The target is a VOC family protein from Nocardiaceae: MSLTALRVTELSRSVEFYIAGAGFERDREFSTDSFDAVILRAGNAGIELIRMRDGQGVVEHGTMLEKLVLNSADAAGLVERMIAHGGTELLAPSVIEKYQMVVGKVRDPDGYVIEVAGPVTVSGT

The starting design is a 64-residue minibinder: DKDEIQLMVFPKDADVEDVIYFLVYFEAFREGREIDSAEELEEKRRQIREKFGDEELAELLKIL

Predicted complex (target, then binder):
């Protein structure tokens, strides 16, 4: 399982977004003197949410990370659920015809850009 | 019933190679398959580059 670690300001908010919104499942939790962490998984993909005890009230994103990309069989539905659970719409789901791909973008509760890509839902595939 | 989410990380300085990597795994996801070896990955990357060409892939990078 590959694992991407994200700093978050509030674990419960991010857990709701990634579980109820994005469809991840809780894998495990642990804490150290410095932080609390929740590891979530969706198949072979993993996200570790890390809340630092001495962290500020906002995540500073810097200049390195552009986005995370999730593949979904129902990209529009996933975007809708992410918005319903704390996400902010950045790009409404739309079809890129040449690639037969639906793409949408949502900002998570801490400002991480989440892009969703999925097949066009056409029978027979 | 087993629609597994695949996660990819894009850097701010992403280029055509990152787009090719994305397309390889998106196509595998669409087919319900995994990429099983480095040899398969390199063959799939070659096929994507041959099918679309660098100019078209650079256009896709602007959209993603």
């Amino acid at each position: 399982m590959s694992l991407t670690a994200l700093r978050v300001t509030e674990l419960s908010r991010s857990v709701e977004f990634y579980i109820a919104g994005a469809g991840f499942e809780r894998d495990r939790e642990f804490s150290t003197d410095s932080f609390d962490a929740v590891i979530l998984r969706a198949g072979n993909a993993g996200i570790e949410l890390i809340r630092m005890r001495d962290g500020q009230g906002v995540v500073e994103h810097g200049t390195m990370l552009e986005k995370l990309v999730l593949n979904s069989a129902d990209a529009a539905g996933l975007v809708e659920r992410m918005i319903a659970h704390g996400g902010t719409e950045l790009l409404a789901p739309s079809v890129i015809e040449k690639y037969q791909m639906v793409v949408g973008k949502v900002r998570d509760p801490d400002g991480y850009v989440i892009e969703v890509a999925g097949p066009v839902t056409v029978s027979g595939t | 019933d087993k629609d597994e989410i695949q996660l990819m990380v894009f850097p701010k300085d992403a280029d055509v190679e990152d787009v090719i990597y994305f397309l390889v795994y998106f196509e595998a996801f669409r087919e319900g398959r995994e990429i099983d070896s480095a040899e398969e990955l390199e063959e799939k990357r070659r096929q994507i580059r041959e099918k679309f060409g660098d100019e078209e892939l650079a256009e896709l990078l602007k959209i993603l």

The site centres on the target strand from Glu66 to Asn71, which pairs with a binder strand through backbone hydrogen bonds. The binder's helices cover a neighbouring patch of the target that includes Tyr99, Met101 and Ala117. None of these binders has been made or tested, so all structures and binding effects are predictions. Each mutant is built on, and compared with, the best design so far, called the baseline.

## Isoleucine at 60

What does isoleucine in place of the binder's Leu60 do, where the third helix rests against target Tyr99?

The mutant ranks about the same, and the baseline keeps leucine. Isoleucine still touches the tyrosine, while nearby contacts shift a little. A nonpolar side chain of equal size seems to serve equally well.

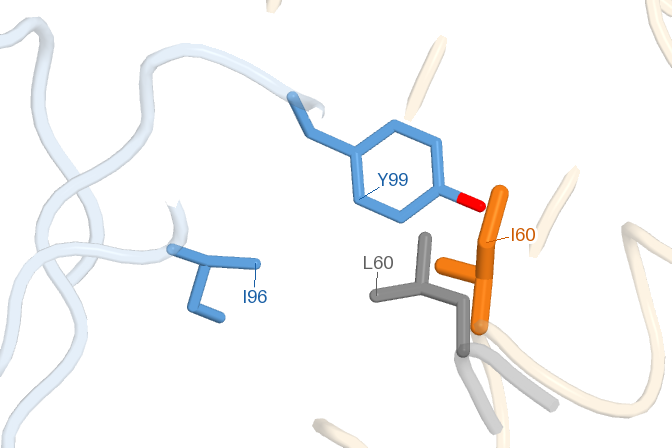
Isoleucine (orange) in place of binder Leu60 (gray), with target Ile96 and Tyr99 in blue. These views use one predicted model apiece and draw its polar contacts as dashes; the text follows the consensus of the predictions, so the two can differ.

## Glycine at 23

Binder Leu23, in the first helix, also leans on target Tyr99. What happens with glycine in place of Leu23?

This change is predicted to diminish binding, and no reliable bound structure emerges. Glycine removes the side chain and tends to destabilize helices, and either effect could be responsible. Leu23 stays.

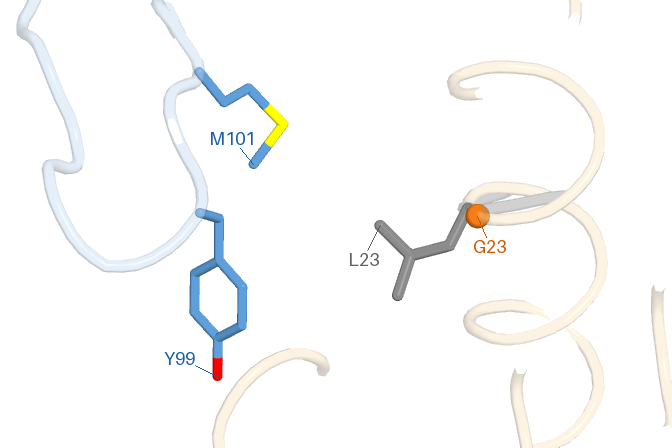
Glycine in place of binder Leu23, near target Tyr99 and Met101.

## Methionine at 5, leucine at 26

How does the binder fare with methionine in place of Ile5 and leucine in place of Phe26? Ile5, in a loop, touches target Ala42 and Leu70, while Phe26, in the first helix, covers target Met101, Ala117, Gly118 and Pro119.

The pair ranks worse and is dropped. The binder's placement becomes uncertain. A more flexible chain at 5 or the missing ring at 26 might loosen the fit, but the two effects cannot be separated.

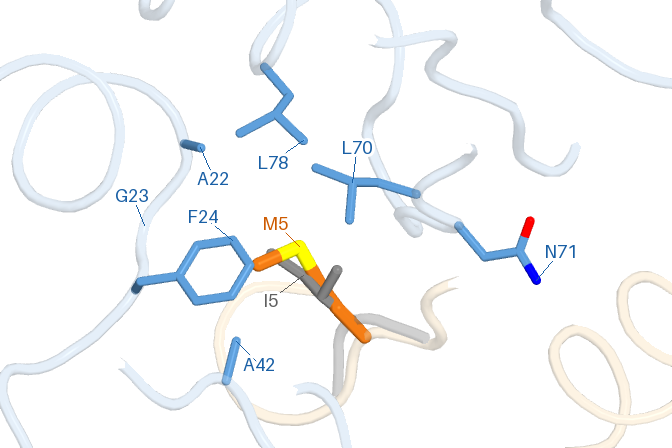
Methionine in place of binder Ile5, among target Gly23, Phe24, Ala42 and Leu70.

## Arginine at 64

The binder's C-terminal Leu64 lies against target Glu115, and its backbone hydrogen-bonds to target Lys67 and Lys105. What follows from arginine in place of Leu64?

Predicted binding diminishes, so leucine remains. The mutant cannot be positioned with confidence. Although arginine could pair with the glutamate, its positive charge may be unwelcome beside the lysines.

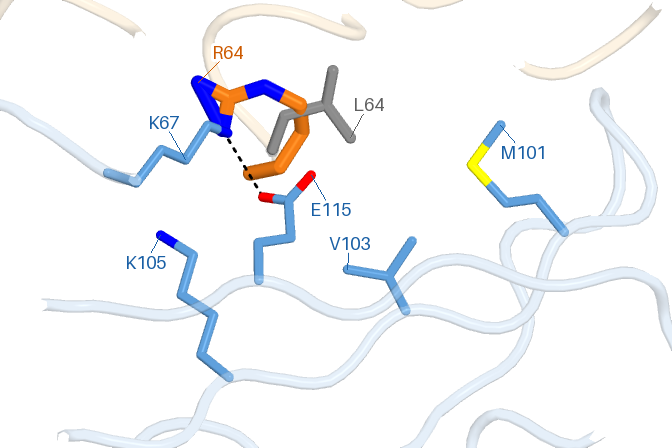
Arginine in place of binder Leu64, with target Lys67, Lys105 and Glu115.

## Tyrosine at 60

What about tyrosine in place of Leu60, the binder residue that meets target Tyr99?

It ranks worse, and the baseline is unchanged. There is no dependable structure to inspect. Since leucine and isoleucine both fit, the larger, more polar tyrosine may crowd this space.

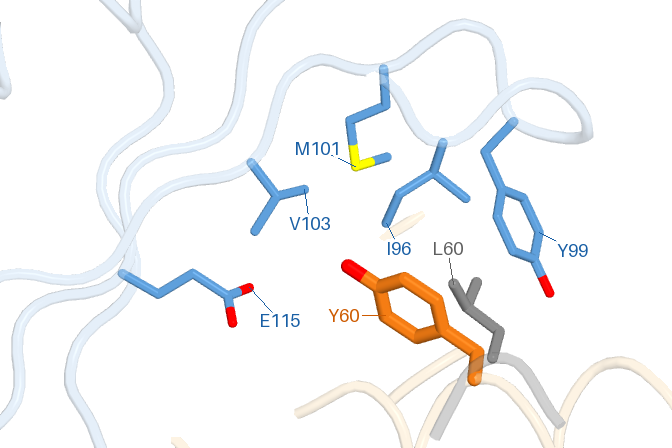
Tyrosine in place of binder Leu60, near target Ile96, Tyr99 and Met101.

## Phenylalanine at 8

Met8, in the binder's strand, pairs with the backbone of target Val69. What is the effect of phenylalanine in place of Met8?

The change is predicted to boost binding, and Phe8 enters the baseline. Its backbone bond is the same as before, but its neighbours adjust: binder Gln6 adds a hydrogen bond to target Asn71, and binder Leu7 exchanges target Ile47 for Phe24 and Gly46. Farther away, binder Phe26 leaves target Pro119. The benefit may be indirect, arising from how the strand settles.

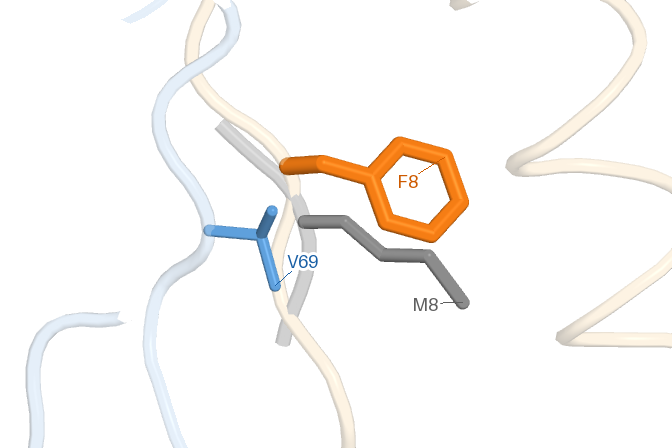
Phenylalanine in place of binder Met8, opposite target Val69.

## Glutamate at 26, arginine at 63

Binder Phe26 covers target Met101, Ala117 and Gly118, and binder Ile63, in the third helix, touches target Ile96. What comes of glutamate in place of Phe26 together with arginine in place of Ile63?

The mutant ranks far worse, and neither change is kept. No clear binding arrangement is found. Both changes bring charge to nonpolar surface, a likely cost, though the share of each is unknown.

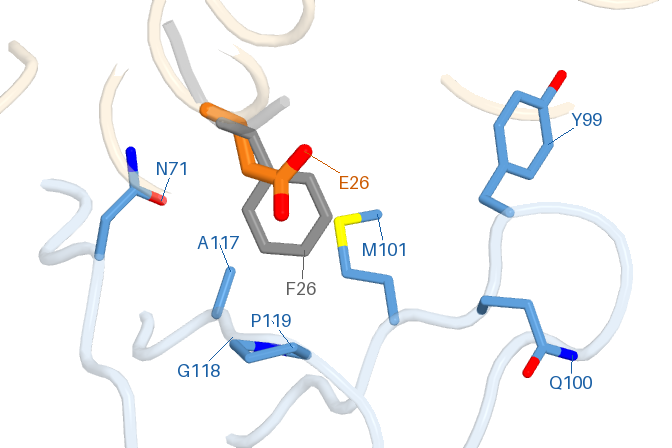
Glutamate in place of binder Phe26, facing target Met101, Ala117 and Gly118.

## Valine at 64

How does valine in place of Leu64 affect the binder's tail, which contacts target Lys67, Lys105 and Glu115?

It is expected to diminish binding and is set aside. The backbone bond to Lys67 survives, but the Lys105 bond and the Glu115 contact disappear. Valine, short and branched close to the backbone, probably seats the tail less well.

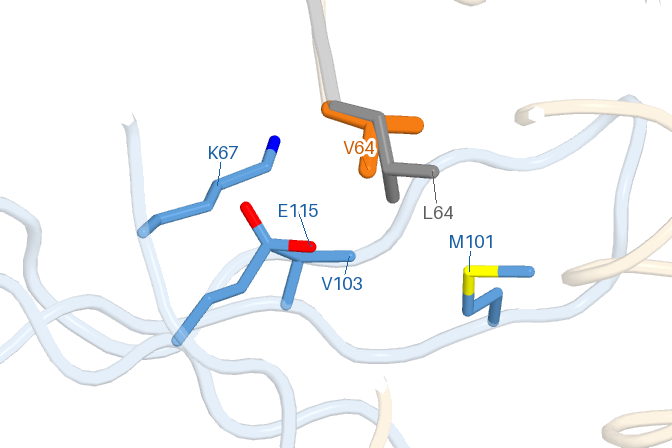
Valine in place of binder Leu64, with target Lys67, Val103 and Glu115.

## Asparagine at 12, methionine at 22

The binder's loop residue Lys12 runs along target Thr63 to Glu66, forming a backbone bond with Met64 and a salt bridge with Glu66. Binder Phe22, in the first helix, sits on target Val69, Met101 and Ala117. What do asparagine in place of Lys12 and methionine in place of Phe22 do?

Together they sharply diminish predicted binding, so the baseline stands. The modelled complex is too uncertain to show new contacts. Losing the salt bridge, the aromatic ring or both could account for the drop.

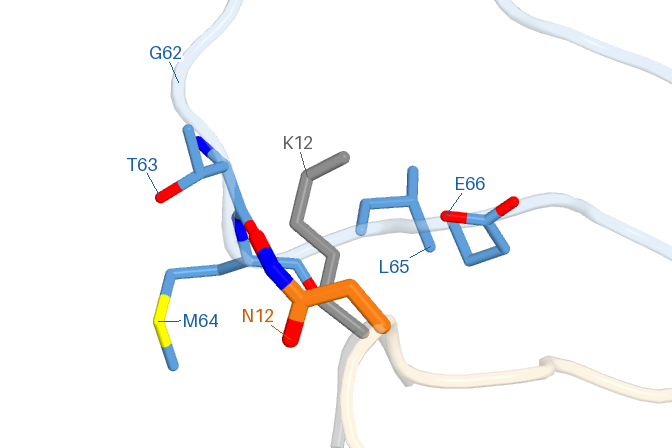
Asparagine in place of binder Lys12, beside target Thr63, Met64, Leu65 and Glu66.

## Methionine at 26

What happens with methionine in place of Phe26, the binder's ring over target Met101, Ala117 and Gly118?

This mutant ranks far worse, and Phe26 is retained. Methionine reaches the same residues and even adds target Asn71. Elsewhere, however, binder Ile5 loses target Leu70, binder Leu23 loses target Tyr99, and binder Arg30 loses its hydrogen bond to the backbone of target Gln100. The broad, rigid ring may brace the wider interface in a way that a flexible chain cannot.

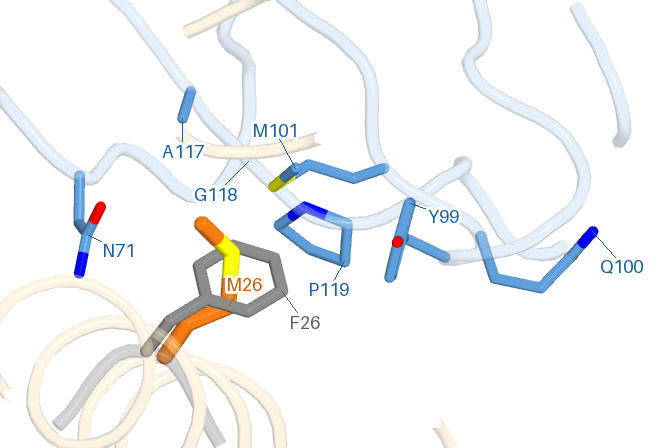
Methionine in place of binder Phe26, with target Asn71, Met101, Ala117 and Gly118.

## Histidine at 8, aspartate at 11

In the binder's strand, Phe8 pairs with target Val69, and Pro11 only grazes target Met64 and Glu66. What results from histidine in place of Phe8 and aspartate in place of Pro11?

The pair ranks better and becomes the baseline. Histidine keeps the backbone bond and aspartate makes only glancing contact, so the contacts do not explain the gain. Removing proline might relax the strand, but this mutant alone cannot credit either change.

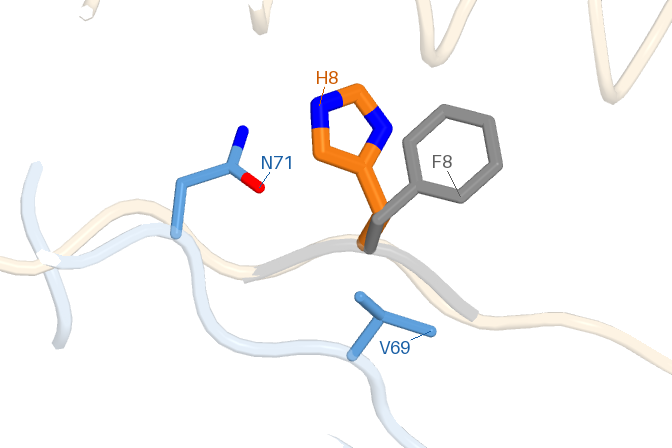
Histidine in place of binder Phe8, near target Val69 and Asn71.

## Phenylalanine at 7, isoleucine at 64

Leu7, in the binder's strand, nestles among target Phe24, Ala45, Gly46, Leu68 and Leu70, while binder Leu64 meets target Lys67, Lys105 and Glu115. How do phenylalanine in place of Leu7 and isoleucine in place of Leu64 fare?

They are predicted to diminish binding greatly and are discarded. Phe7 keeps the same neighbours and adds target Ile47, but Ile64 holds only the Lys105 bond, and binder Lys12 slips off target Leu65. Isoleucine branches like valine and may unsettle the tail similarly, although strain from the larger Phe7 is also possible.

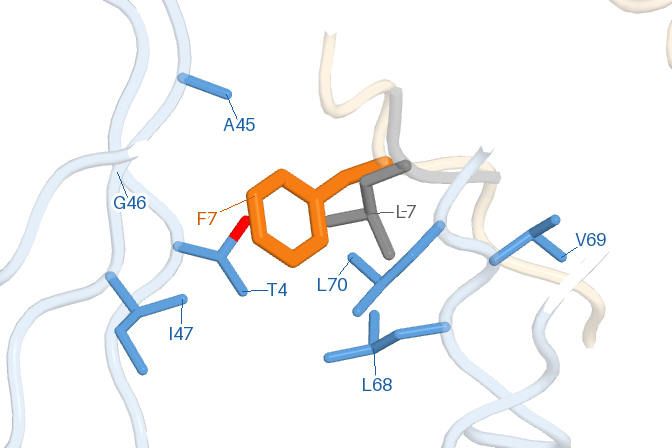
Phenylalanine in place of binder Leu7, with the old binder overlaid on the new pose, among target Ala45, Gly46, Ile47, Leu68 and Leu70.

## Leucine at 5

Binder Ile5 now contacts target Gly23, Phe24, Ala42 and Leu70. What does leucine in place of Ile5 do?

The mutant ranks worse, leaving isoleucine in the baseline. Leucine misses target Leu70, and binder Leu7 loses target Phe24. New contacts elsewhere, with target Asn71 and Ala73, evidently do not compensate. Because the two side chains are isomers, shape is the likely difference.

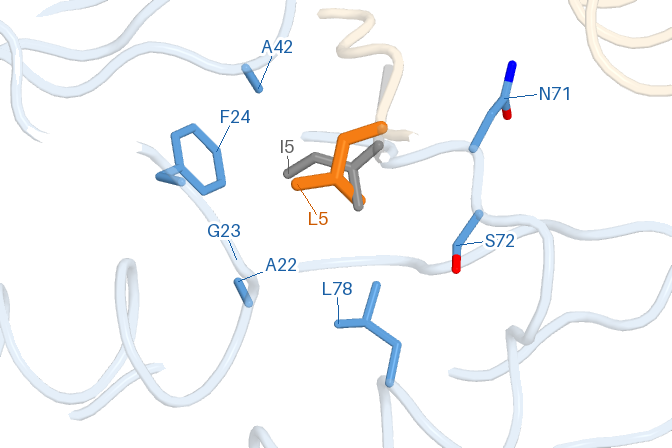
Leucine in place of binder Ile5, beside target Gly23, Phe24 and Ala42.

## Glycine at 11

What is the effect of glycine in place of Asp11, a binder residue that just brushes target Met64, Leu65 and Glu66?

Predicted binding is essentially unchanged, and Asp11 stays. Glycine makes the same faint contacts, suggesting that the aspartate side chain and its charge contribute little.

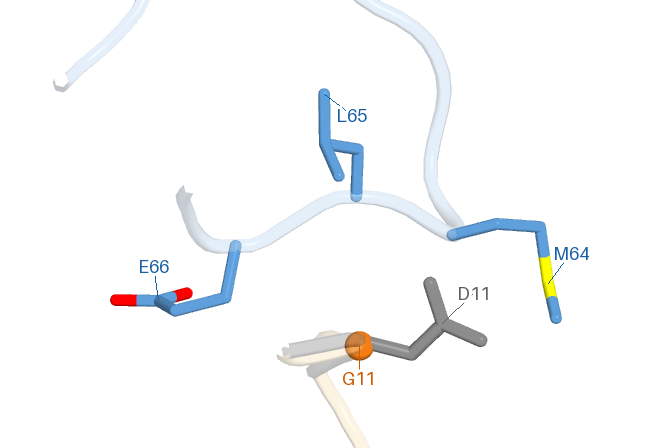
Glycine in place of binder Asp11, near target Met64, Leu65 and Glu66.

## Isoleucine at 10

Phe10, in the binder's strand, bonds to the backbone of target Glu66 and Lys67 and lies against target Lys67 and Val69. How does isoleucine in place of Phe10 compare?

It ranks far worse and is not adopted. All those contacts persist, with added packing against Glu66, so they offer no explanation. Perhaps a flat ring covers the valine and the lysine's hydrocarbon stem more fully than a smaller, branched chain.

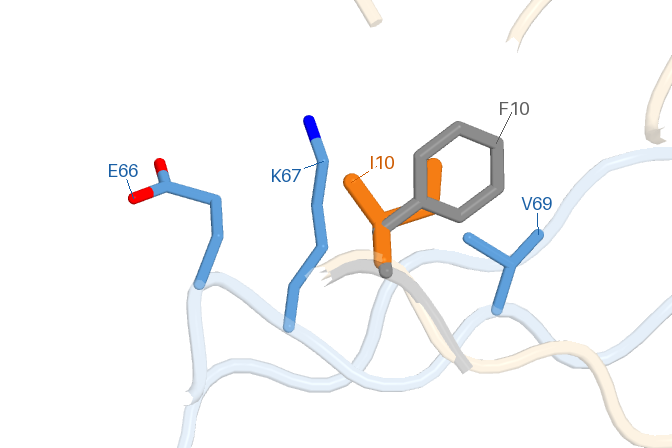
Isoleucine in place of binder Phe10, opposite target Glu66, Lys67 and Val69.

## Phenylalanine at 8, alongside Asp11

Binder His8 pairs with the backbone of target Val69. With Asp11 now in the binder, what does phenylalanine in place of His8 do?

The two rank about level, so His8 remains. The backbone bond is intact with either ring. This points to position 11 as the source of the earlier paired gain, and since glycine serves there too, the likely benefit is the removal of proline.

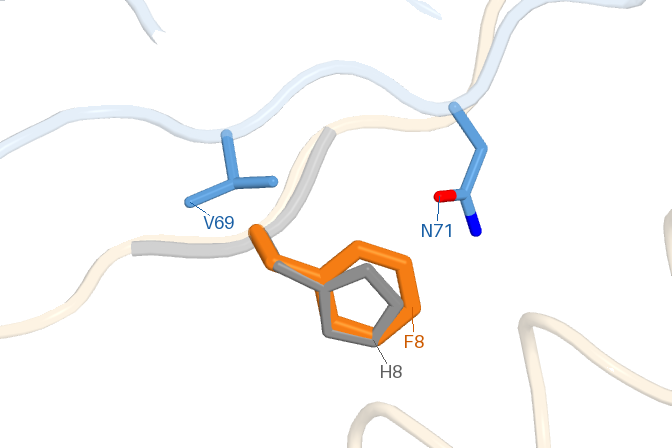
Phenylalanine in place of binder His8, near target Val69 and Asn71.

## Histidine at 12

What follows from histidine in place of Lys12, the binder residue that stretches along target Thr63 to Glu66 and pairs with that glutamate's charge?

The change is predicted to diminish binding, and lysine is kept. Histidine stays against target Thr63 and Met64 and adds a hydrogen bond to the Thr63 backbone, but loses Leu65 and Glu66, including the salt bridge. Lysine's reach and positive charge probably both matter.

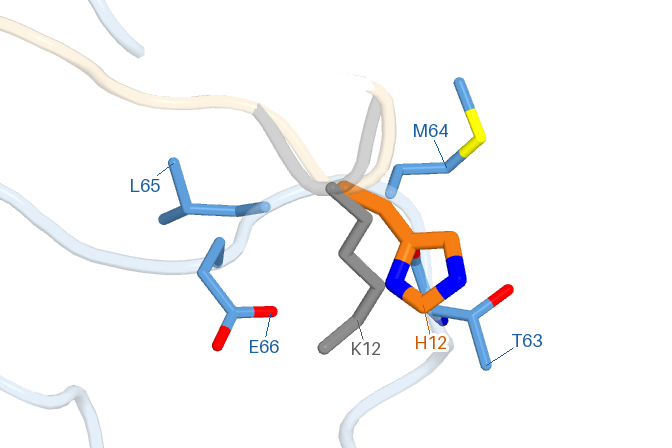
Histidine in place of binder Lys12, beside target Thr63, Met64, Leu65 and Glu66.

## Methionine at 64

Binder Leu64 touches target Glu115 and bonds through its backbone to target Lys67 and Lys105. What happens with methionine in place of Leu64?

This mutant ranks better and becomes the baseline. It has the same partners, so the contacts alone do not show why. A long, uncharged, unbranched chain may settle more easily while preserving the backbone bonds, which is consistent with the poorer results for arginine and valine.

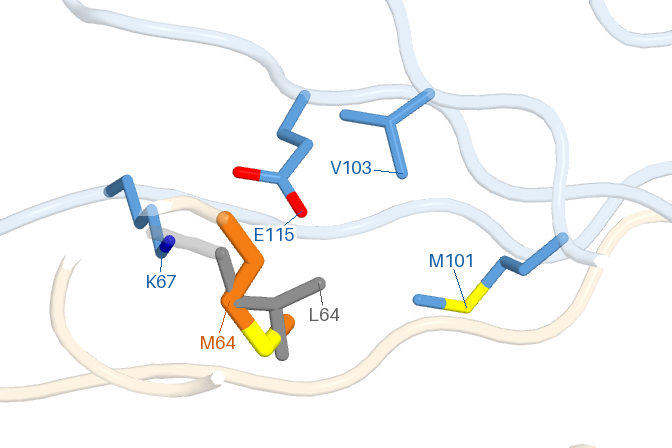
Methionine in place of binder Leu64, with target Lys67, Met101, Val103 and Glu115.

## The resulting design

That baseline is the best design overall: DKDEIQLHVFDKDADVEDVIYFLVYFEAFREGREIDSAEELEEKRRQIREKFGDEELAELLKIM

It carries histidine in place of Met8, aspartate in place of Pro11 and methionine in place of Leu64. It ranks far better than the starting design, and its interface is predicted with confidence.

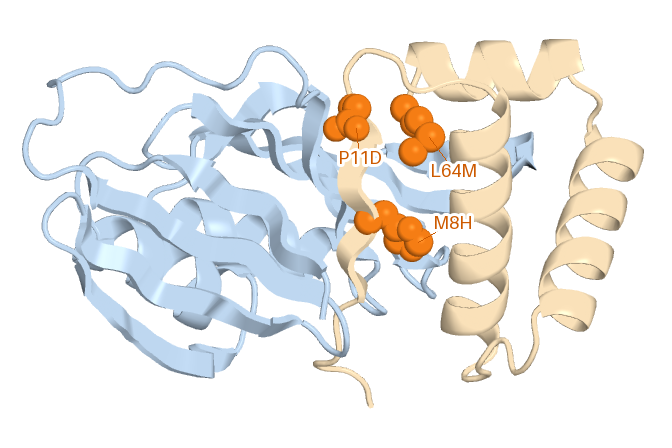
The whole final complex, with the target in pale blue, the binder in pale orange and the side chains that differ from the start as orange spheres.

## What this target wants

The predictions favor a binder strand paired with target Glu66 to Asn71. Along this stretch of the binder, they favor isoleucine at 5, phenylalanine at 10 and lysine at 12, which reaches target Glu66. Binder Leu7 fills a nonpolar hollow, though it is never changed alone. Either histidine or phenylalanine suits position 8, and either aspartate or glycine suits 11, where proline appears best avoided.

In the binder's helices, the predictions favor phenylalanine at 26 over target Met101, Ala117 and Gly118, with leucine at 23 and leucine or isoleucine at 60 against target Tyr99. Binder Phe22 and Ile63 add nonpolar contacts, but their separate importance is unresolved. At the binder's C-terminus, methionine ranks best.

Predicted binding suffers most, among single changes, when the ring at binder position 10 or 26 is removed. The predictions also disfavor leucine at 5, histidine at 12, glycine at 23, tyrosine at 60, arginine or valine at 64, and charges introduced together at 26 and 63.